The surface this nanobody covers is a loop and the start of the following helix on a WGR domain-containing protein from an unclassified Hyphomicrobiales bacterium. The loop carries arginines and a lysine among its leucines, along with a proline, and the helix opens with isoleucine, threonine and alanine.

Here is the target: MADEFVIESRTANTIKVRHLAHGHRYTFHVKTEASRRILRVGLGQRNRKASLPITAFETAARTFAEREARKAGLID

And here is the starting nanobody: QVQLVESGGGLVQAGGSLRLSCAASGSLFSIGDMGWYRQAPGKQRELVAAILSDGRIHYADSVKGRFTISRDNAKNTVYLQMNSLKPGDTAVYYCNLDDERYGYVEPYWGQGTQVTVSS

The two are predicted to dock like this:
């Protein structure tokens, strides 16, 4: 039930999330494609002290960011 | 851009062994975090084993003690030795490199190599 990620920042066109256990940061940008607002992955930041690669959590980070962006009205 | 080619998959009976290879091309000395991932039908891709740029190694609990990851920097190749294979290990296996020179970008996933373990 506890979230795996936390929102670090959110603007009208960007949401950044951090993995709680491993500290990797993922950035997503709001883009309009085919008249719909979606998230596209942007430049992220590795936590060099993490025991797992940043790629290991990308799908989960995207899922969390999409859920939070939809709640905030940034995407449809 | 580093291109990765997975190989070594096949059909094997439960209890058997396979050795997967992940050959990197294009960048001989750009050593990032390397990981083996797998995806079974209807499931999300999951991390199996990782060897980080500083040498630390991680295994998923489901494969610990049975799989061994290793790296040969002279050949730009990462290996996954898979022993005591179980039907639940059946999946397409992928390798991935997180190149540290440019920050994190969306990963490139190759075609992978199929591992099928019959009971």
């Amino acid at each position: 039930m506890a979230d795996e990620f936390v929102i670090e920042s959110r603007t009208a066109n960007t949401i950044k999330v951090r993995h709680l256990a491993h500290g990797h940061r993922y950035t997503f940008h709001v883009k309009t494609e085919a008249s719909r607002r979606i998230l596209r992955v942007g430049l992220g930041q590795r936590n060099r002290k993490a025991s797992l690669p940043i790629t290991a959590f990308e799908t989960a980070a995207r899922t969390f960011a999409e859920r939070e962006a939809r709640k905030a009205g940034l995407i449809d | 851009q580093v291109q990765l080619v997975e190989s070594g998959g096949g059909l094997v009976q439960a209890g058997g062994s396979l050795r997967l290879s992940c050959a990197a091309s294009g960048s001989l000395f750009s050593i990032g975090d390397m990981g083996w991932y797998r995806q079974a039908p209807g499931k999300q891709r999951e991390l199996v084993a990782a060897i980080l740029s500083d040498g630390r190694i991680h295994y998923a609990d489901s494969v610990k003690g049975r799989f061994t990851i290793s790296r040969d920097n002279a050949k730009n190749t990462v290996y996954l030795q898979m022993n005591s294979l179980k039907p639940g290990d059946t999946a397409v296996y992928y390798c991935n490199l997180d190149d540290e020179r440019y920050g994190y970008v969306e990963p490139y996933w190759g075609q992978g190599t199929q591992v099928t373990v019959s009971s």

Residues are numbered sequentially along each chain, without an antibody scheme. Every structure and every verdict on binding here is predicted, and nothing is measured. We compare each mutant with the baseline, the best design so far, and every swap is in the binder.

## Positions 52 and 104

We begin with Leu52Gln and Tyr104Asp, a pair predicted to be harmful. In CDR2, the binder's Leu52 rests against target Ser51 and Pro53. In CDR3, Tyr104 lies against target Tyr26, Gly44 and Ile54 and hydrogen-bonds to Gly44 and Glu58. Both swaps give up greasy surface, and the mutant has no reliable docking position.

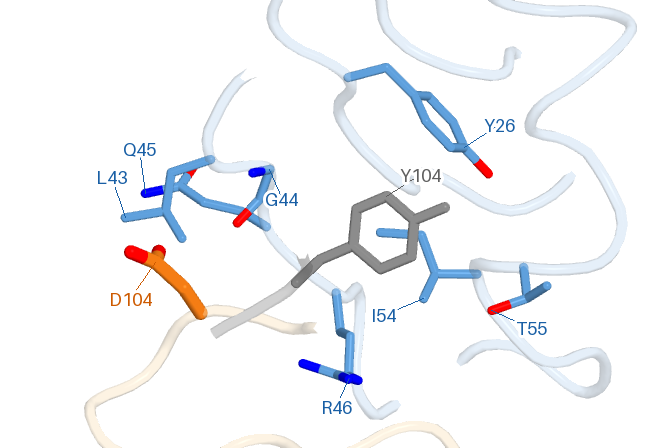
Tyr104Asp on the earlier pose, near target Tyr26, Gly44 and Ile54, with the old side chain gray, the new one orange and target residues blue. The close-ups each come from a single predicted structure, whose polar contacts are dashed; only those that persist from model to model count as bonds in the text.

## Positions 52, 96 and 104

Leu52Asn, Asn96Leu and Tyr104Trp together are predicted to be very harmful. The binder's position 52 again turns polar, and leucine cannot make Asn96's side-chain hydrogen bond to target Thr55. With no trustworthy complex, we cannot divide the blame.

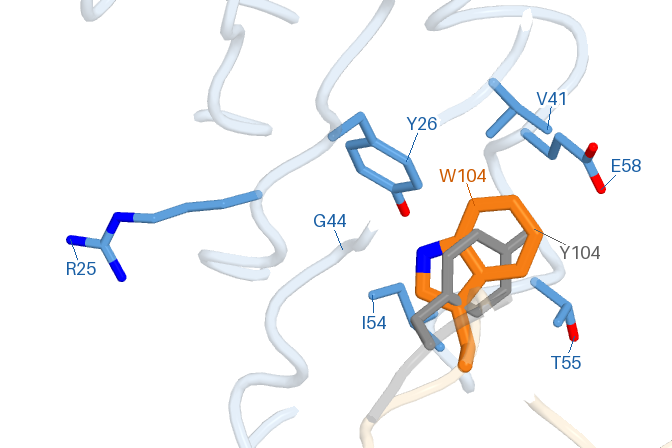
Tyr104Trp with target Tyr26, Gly44, Ile54 and Glu58.

## Positions 56, 98 and 100

The prediction for Arg56Phe, Asp98Asn and Glu100Arg is serious harm. In the baseline, Arg56 hydrogen-bonds to the backbone of target Ala50, Asp98 bonds to target Thr55, and Glu100 forms a salt bridge with target Arg48. Reversing that last charge plausibly brings repulsion, though the mutant's placement is too uncertain to tell.

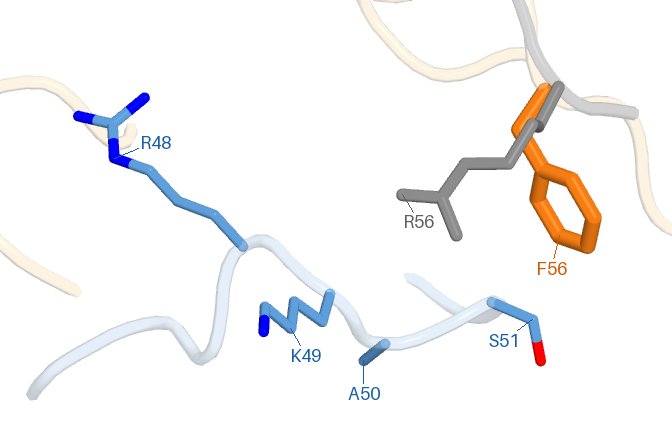
Arg56Phe on the earlier pose, beside target Arg48 through Ser51.

## Position 56

Arg56Tyr alone is predicted to be very harmful, leaving no dependable pose. Arginine's long, flexible side chain donates a hydrogen bond to the target's Ala50 backbone, and a rigid ring probably cannot reach it the same way.

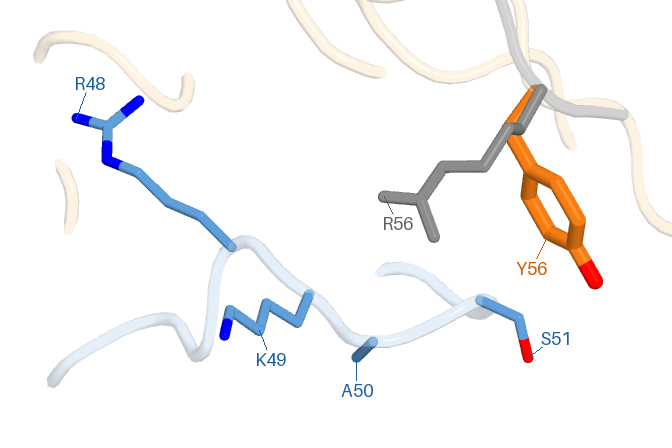
Tyrosine replacing Arg56 on the earlier pose, with target Arg48 through Ser51.

## Position 104

By itself, Tyr104Asp is predicted to be harmless, with no real gain either. Aspartate only grazes target Gly44 and Gln45, and the binder's Pro107 leaves target Thr55. So the well-connected tyrosine seems dispensable, and our first mutant probably suffered from Leu52Gln or the combination. We keep the baseline.

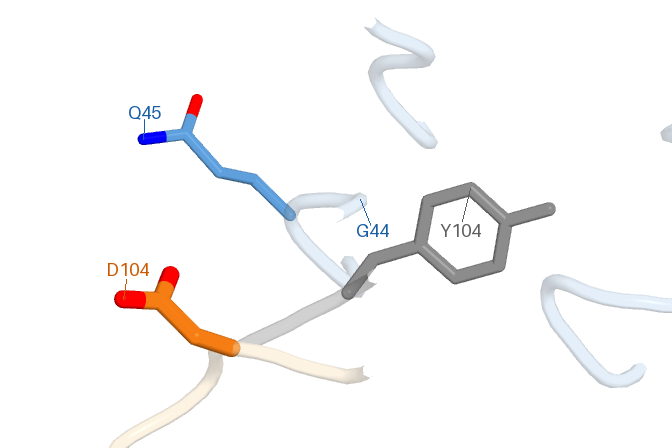
Tyr104Asp near target Gly44 and Gln45, with the old binder laid onto the new pose.

## Position 33

Asp33Val, in CDR1, is predicted to be helpful. Both side chains touch target Pro53, whose nonpolar ring may suit valine. CDR3 also adjusts: Tyr102 gains a backbone hydrogen bond to target Arg46, and Tyr104 takes up a bond to target Thr55 as Asn96 loses one. This becomes the baseline.

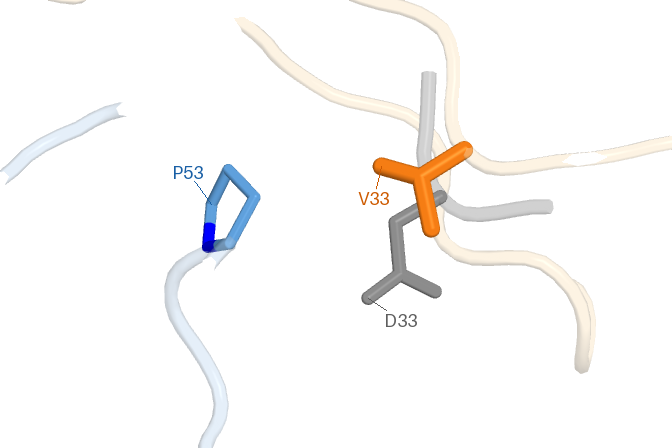
Asp33Val beside target Pro53.

## Positions 33, 58 and 104

Next come Val33Asp, His58Tyr and Tyr104Leu, together predicted to be helpful. The restored aspartate still touches target Pro53 and now forms a salt bridge with target Arg46. Tyr58 lies against the target's Leu52, as histidine did. Leu104 trades tyrosine's contacts for target Leu43 and Gln45.

The binder's Ser53 also bonds to target Arg46, and its Tyr37 and Asn96 to target Thr55. Aspartate's worth apparently depends on how the rest of the binder sits, but no swap earns the credit alone. We carry all three forward.

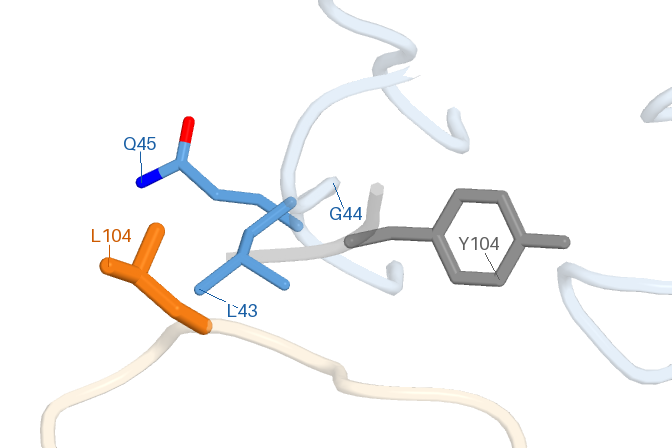
Tyr104Leu near target Leu43, Gly44 and Gln45, with the old binder laid onto the new pose.

## Positions 56, 96 and 106

Arg56Tyr, Asn96Tyr and Glu106Gln are predicted to do harm. Tyr56 leans on target Ser51 but loses arginine's hydrogen bonds to the backbone of target Arg48 and Ala50. Tyr96 exchanges a bond to target Thr55 for contact with target Pro53, while Gln106 stays against target Leu43. The new ring contacts seem poor payment for the lost bonds.

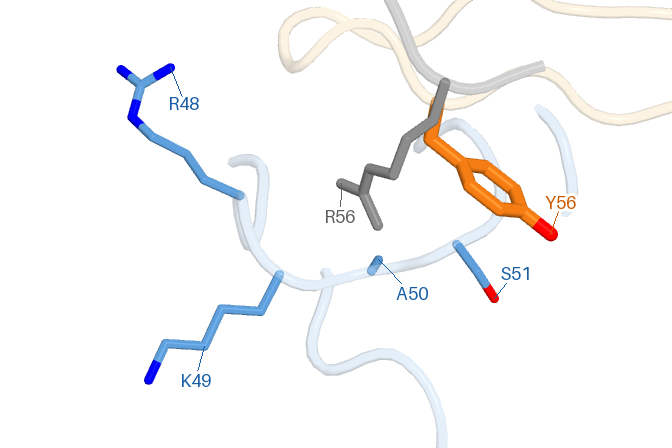
Arg56Tyr with target Arg48 through Ser51.

## Position 105

For Val105Asn, the predicted harm is large. Valine touches target Arg46, and its backbone hydrogen-bonds with that of target Gly44. Asparagine merely brushes target Val41 through Leu43, and neighboring Leu104 loses its contacts too. Branched valine favors an extended backbone, so it may hold CDR3 in register.

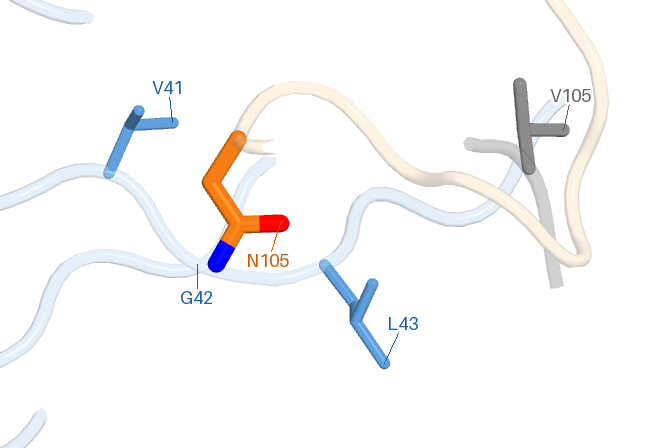
Val105Asn near target Val41, Gly42 and Leu43, with the old binder laid onto the new pose.

## Positions 33 and 100

Asp33Ile with Glu100Trp is predicted to be severely harmful. Both original acids form salt bridges with target Arg46, and Glu100 also pairs with target Arg48. No convincing complex remains, plausibly because those arginines lose their charged partners.

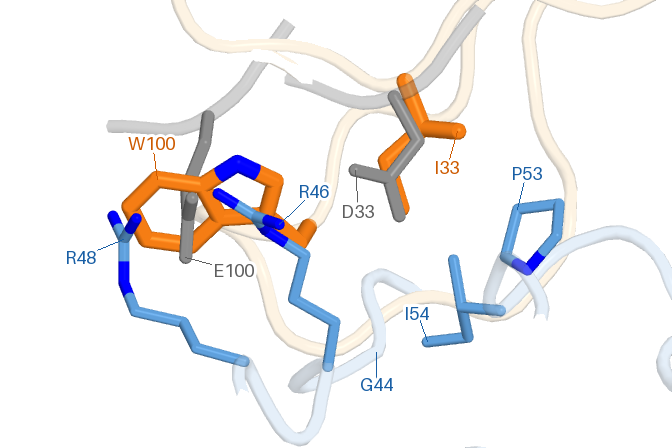
Glu100Trp and Asp33Ile on the earlier pose, with target Arg46, Arg48 and Pro53.

## Positions 33 and 50

Asp33Tyr and Ala50Ile also come out as very harmful in the prediction. Both original residues touch target Pro53, so larger ones may crowd it, and tyrosine cannot keep the salt bridge to target Arg46. Without a reliable pose, that remains inference.

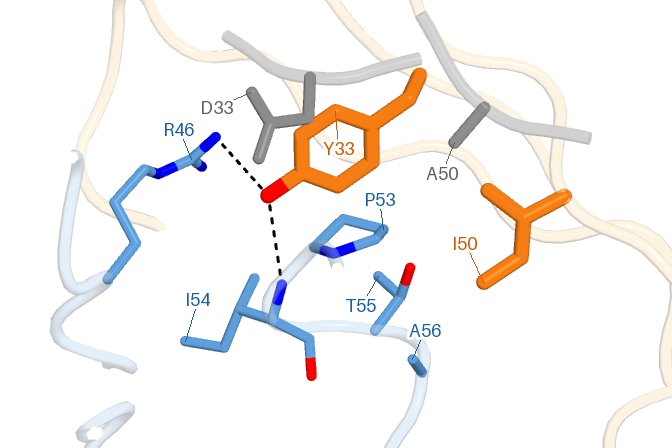
Asp33Tyr and Ala50Ile with target Arg46 and Pro53.

## Positions 32, 53 and 105

Gly32Ser, Ser53Gly and Val105Arg are predicted to be strongly harmful. Position 32 skims target Arg46 either way, but Gly53 loses serine's hydrogen bond to it. Arg105 only grazes target Val41 through Leu43, and the backbone bond to target Gly44 passes to Leu104, suggesting that CDR3 has slipped.

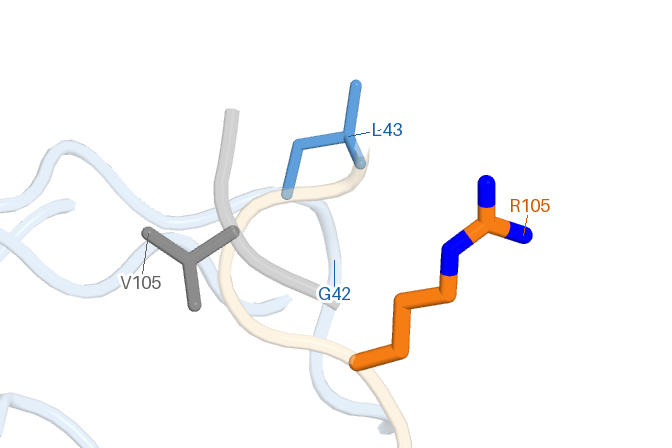
Val105Arg near target Gly42 and Leu43, with the old binder laid onto the new pose.

## Position 105 again

Val105Phe is predicted to be harmful, though less so than asparagine. Phenylalanine keeps no lasting contact with the target, and Leu104 moves from target Leu43 and Gln45 to Tyr26. Being hydrophobic is apparently not enough here, and valine's compact shape probably matters.

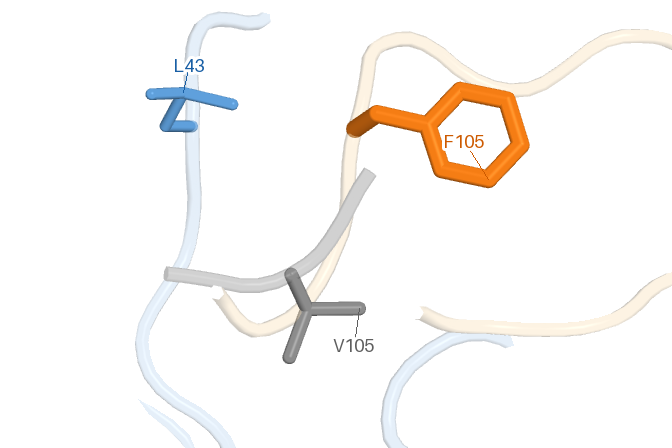
Val105Phe near target Leu43, with the old binder laid onto the new pose.

## Position 98

The prediction finds Asp98Gln harmless, level with the baseline. Aspartate barely reaches target Ile54 and Thr55, and the longer glutamine adds only glancing contact with target Arg46 and Pro53. We do not adopt it.

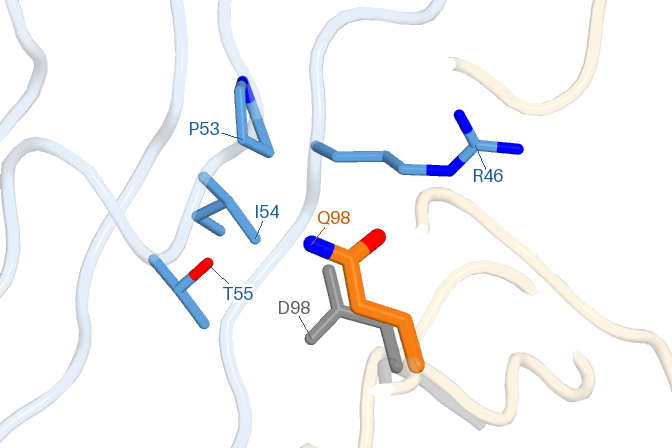
Asp98Gln with target Arg46, Pro53, Ile54 and Thr55.

## Positions 56 and 103

Arg56Trp with Gly103Leu is predicted to be highly harmful, and the docking becomes uncertain. Another ring replaces the arginine that bonds to the target's backbone. Gly103 hardly meets target Gly44 and Gln45, but leucine there might restrict how CDR3 bends.

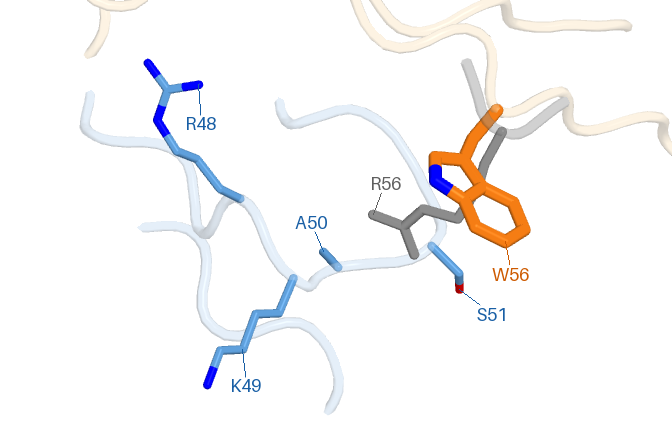
Arg56Trp on the earlier pose, beside target Arg48 through Ser51.

## Position 98 again

Asp98Thr is predicted to be harmless and no more. Threonine skims target Ile54 and Thr55 just as aspartate does, so this baseline seems not to need the charge. Aspartate stays.

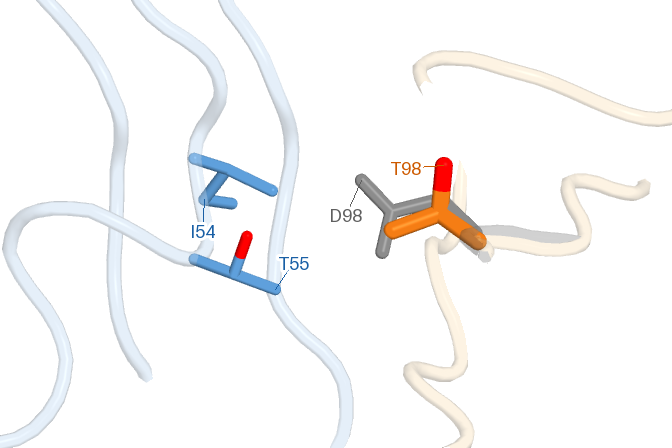
Asp98Thr with target Ile54 and Thr55.

## Positions 31 and 106

Ile31Ser and Glu106Arg are predicted to be helpful. Position 31 makes no steady target contact before or after, and arginine, like glutamate, lies against target Leu43. Elsewhere, Asp98 and Val105 settle against target Ile54, and Asp98 bonds to target Thr55 as Tyr37 and Asn96 lose their bonds to it. The contacts do not clearly explain the gain. We keep both swaps.

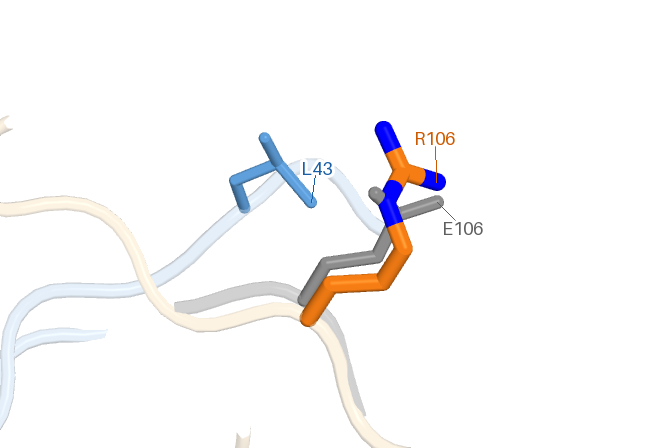
Glu106Arg beside target Leu43.

## The resulting design

That mutant is the best overall, predicted to be far better than the start, with a confidently modelled interface. Its net swaps are Ile31Ser, His58Tyr, Tyr104Leu and Glu106Arg.

Here is its sequence: QVQLVESGGGLVQAGGSLRLSCAASGSLFSSGDMGWYRQAPGKQRELVAAILSDGRIYYADSVKGRFTISRDNAKNTVYLQMNSLKPGDTAVYYCNLDDERYGLVRPYWGQGTQVTVSS

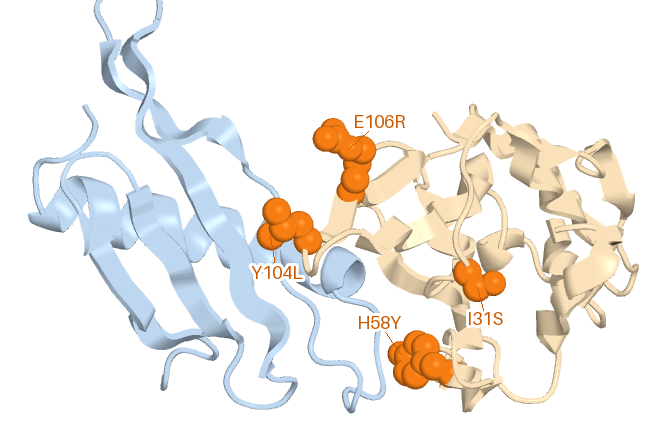
The whole final complex, target pale blue and binder pale orange, with side chains that differ from the start as orange spheres.

So what does this target want? The predictions favor acids at binder positions 33 and 100, with Ser53 alongside, facing the target's Arg46 and Arg48. They favor arginine at binder position 56, bonding to the backbone of target Arg48 through Ala50, and compact valine at 105, paired with target Gly44. Of these, only Arg56 and Val105 are supported by single swaps, and valine at 33 helps in an earlier setting.

Around target Pro53 and Leu52, the favored design uses the binder's Ala50, Leu52 and Tyr58. Its Leu104 and Arg106 cover target Leu43, while Tyr37, Asn96, Asp98 and Trp109 surround target Thr55. Position 98 tolerates other polar side chains, and 104 need not be aromatic.

The predictions argue against rings at binder position 56 and polar or bulky replacements at 105. On the weaker evidence of combined swaps, they also discourage polar residues at 52, extra bulk at 33 and 50, and losing the acid at 100.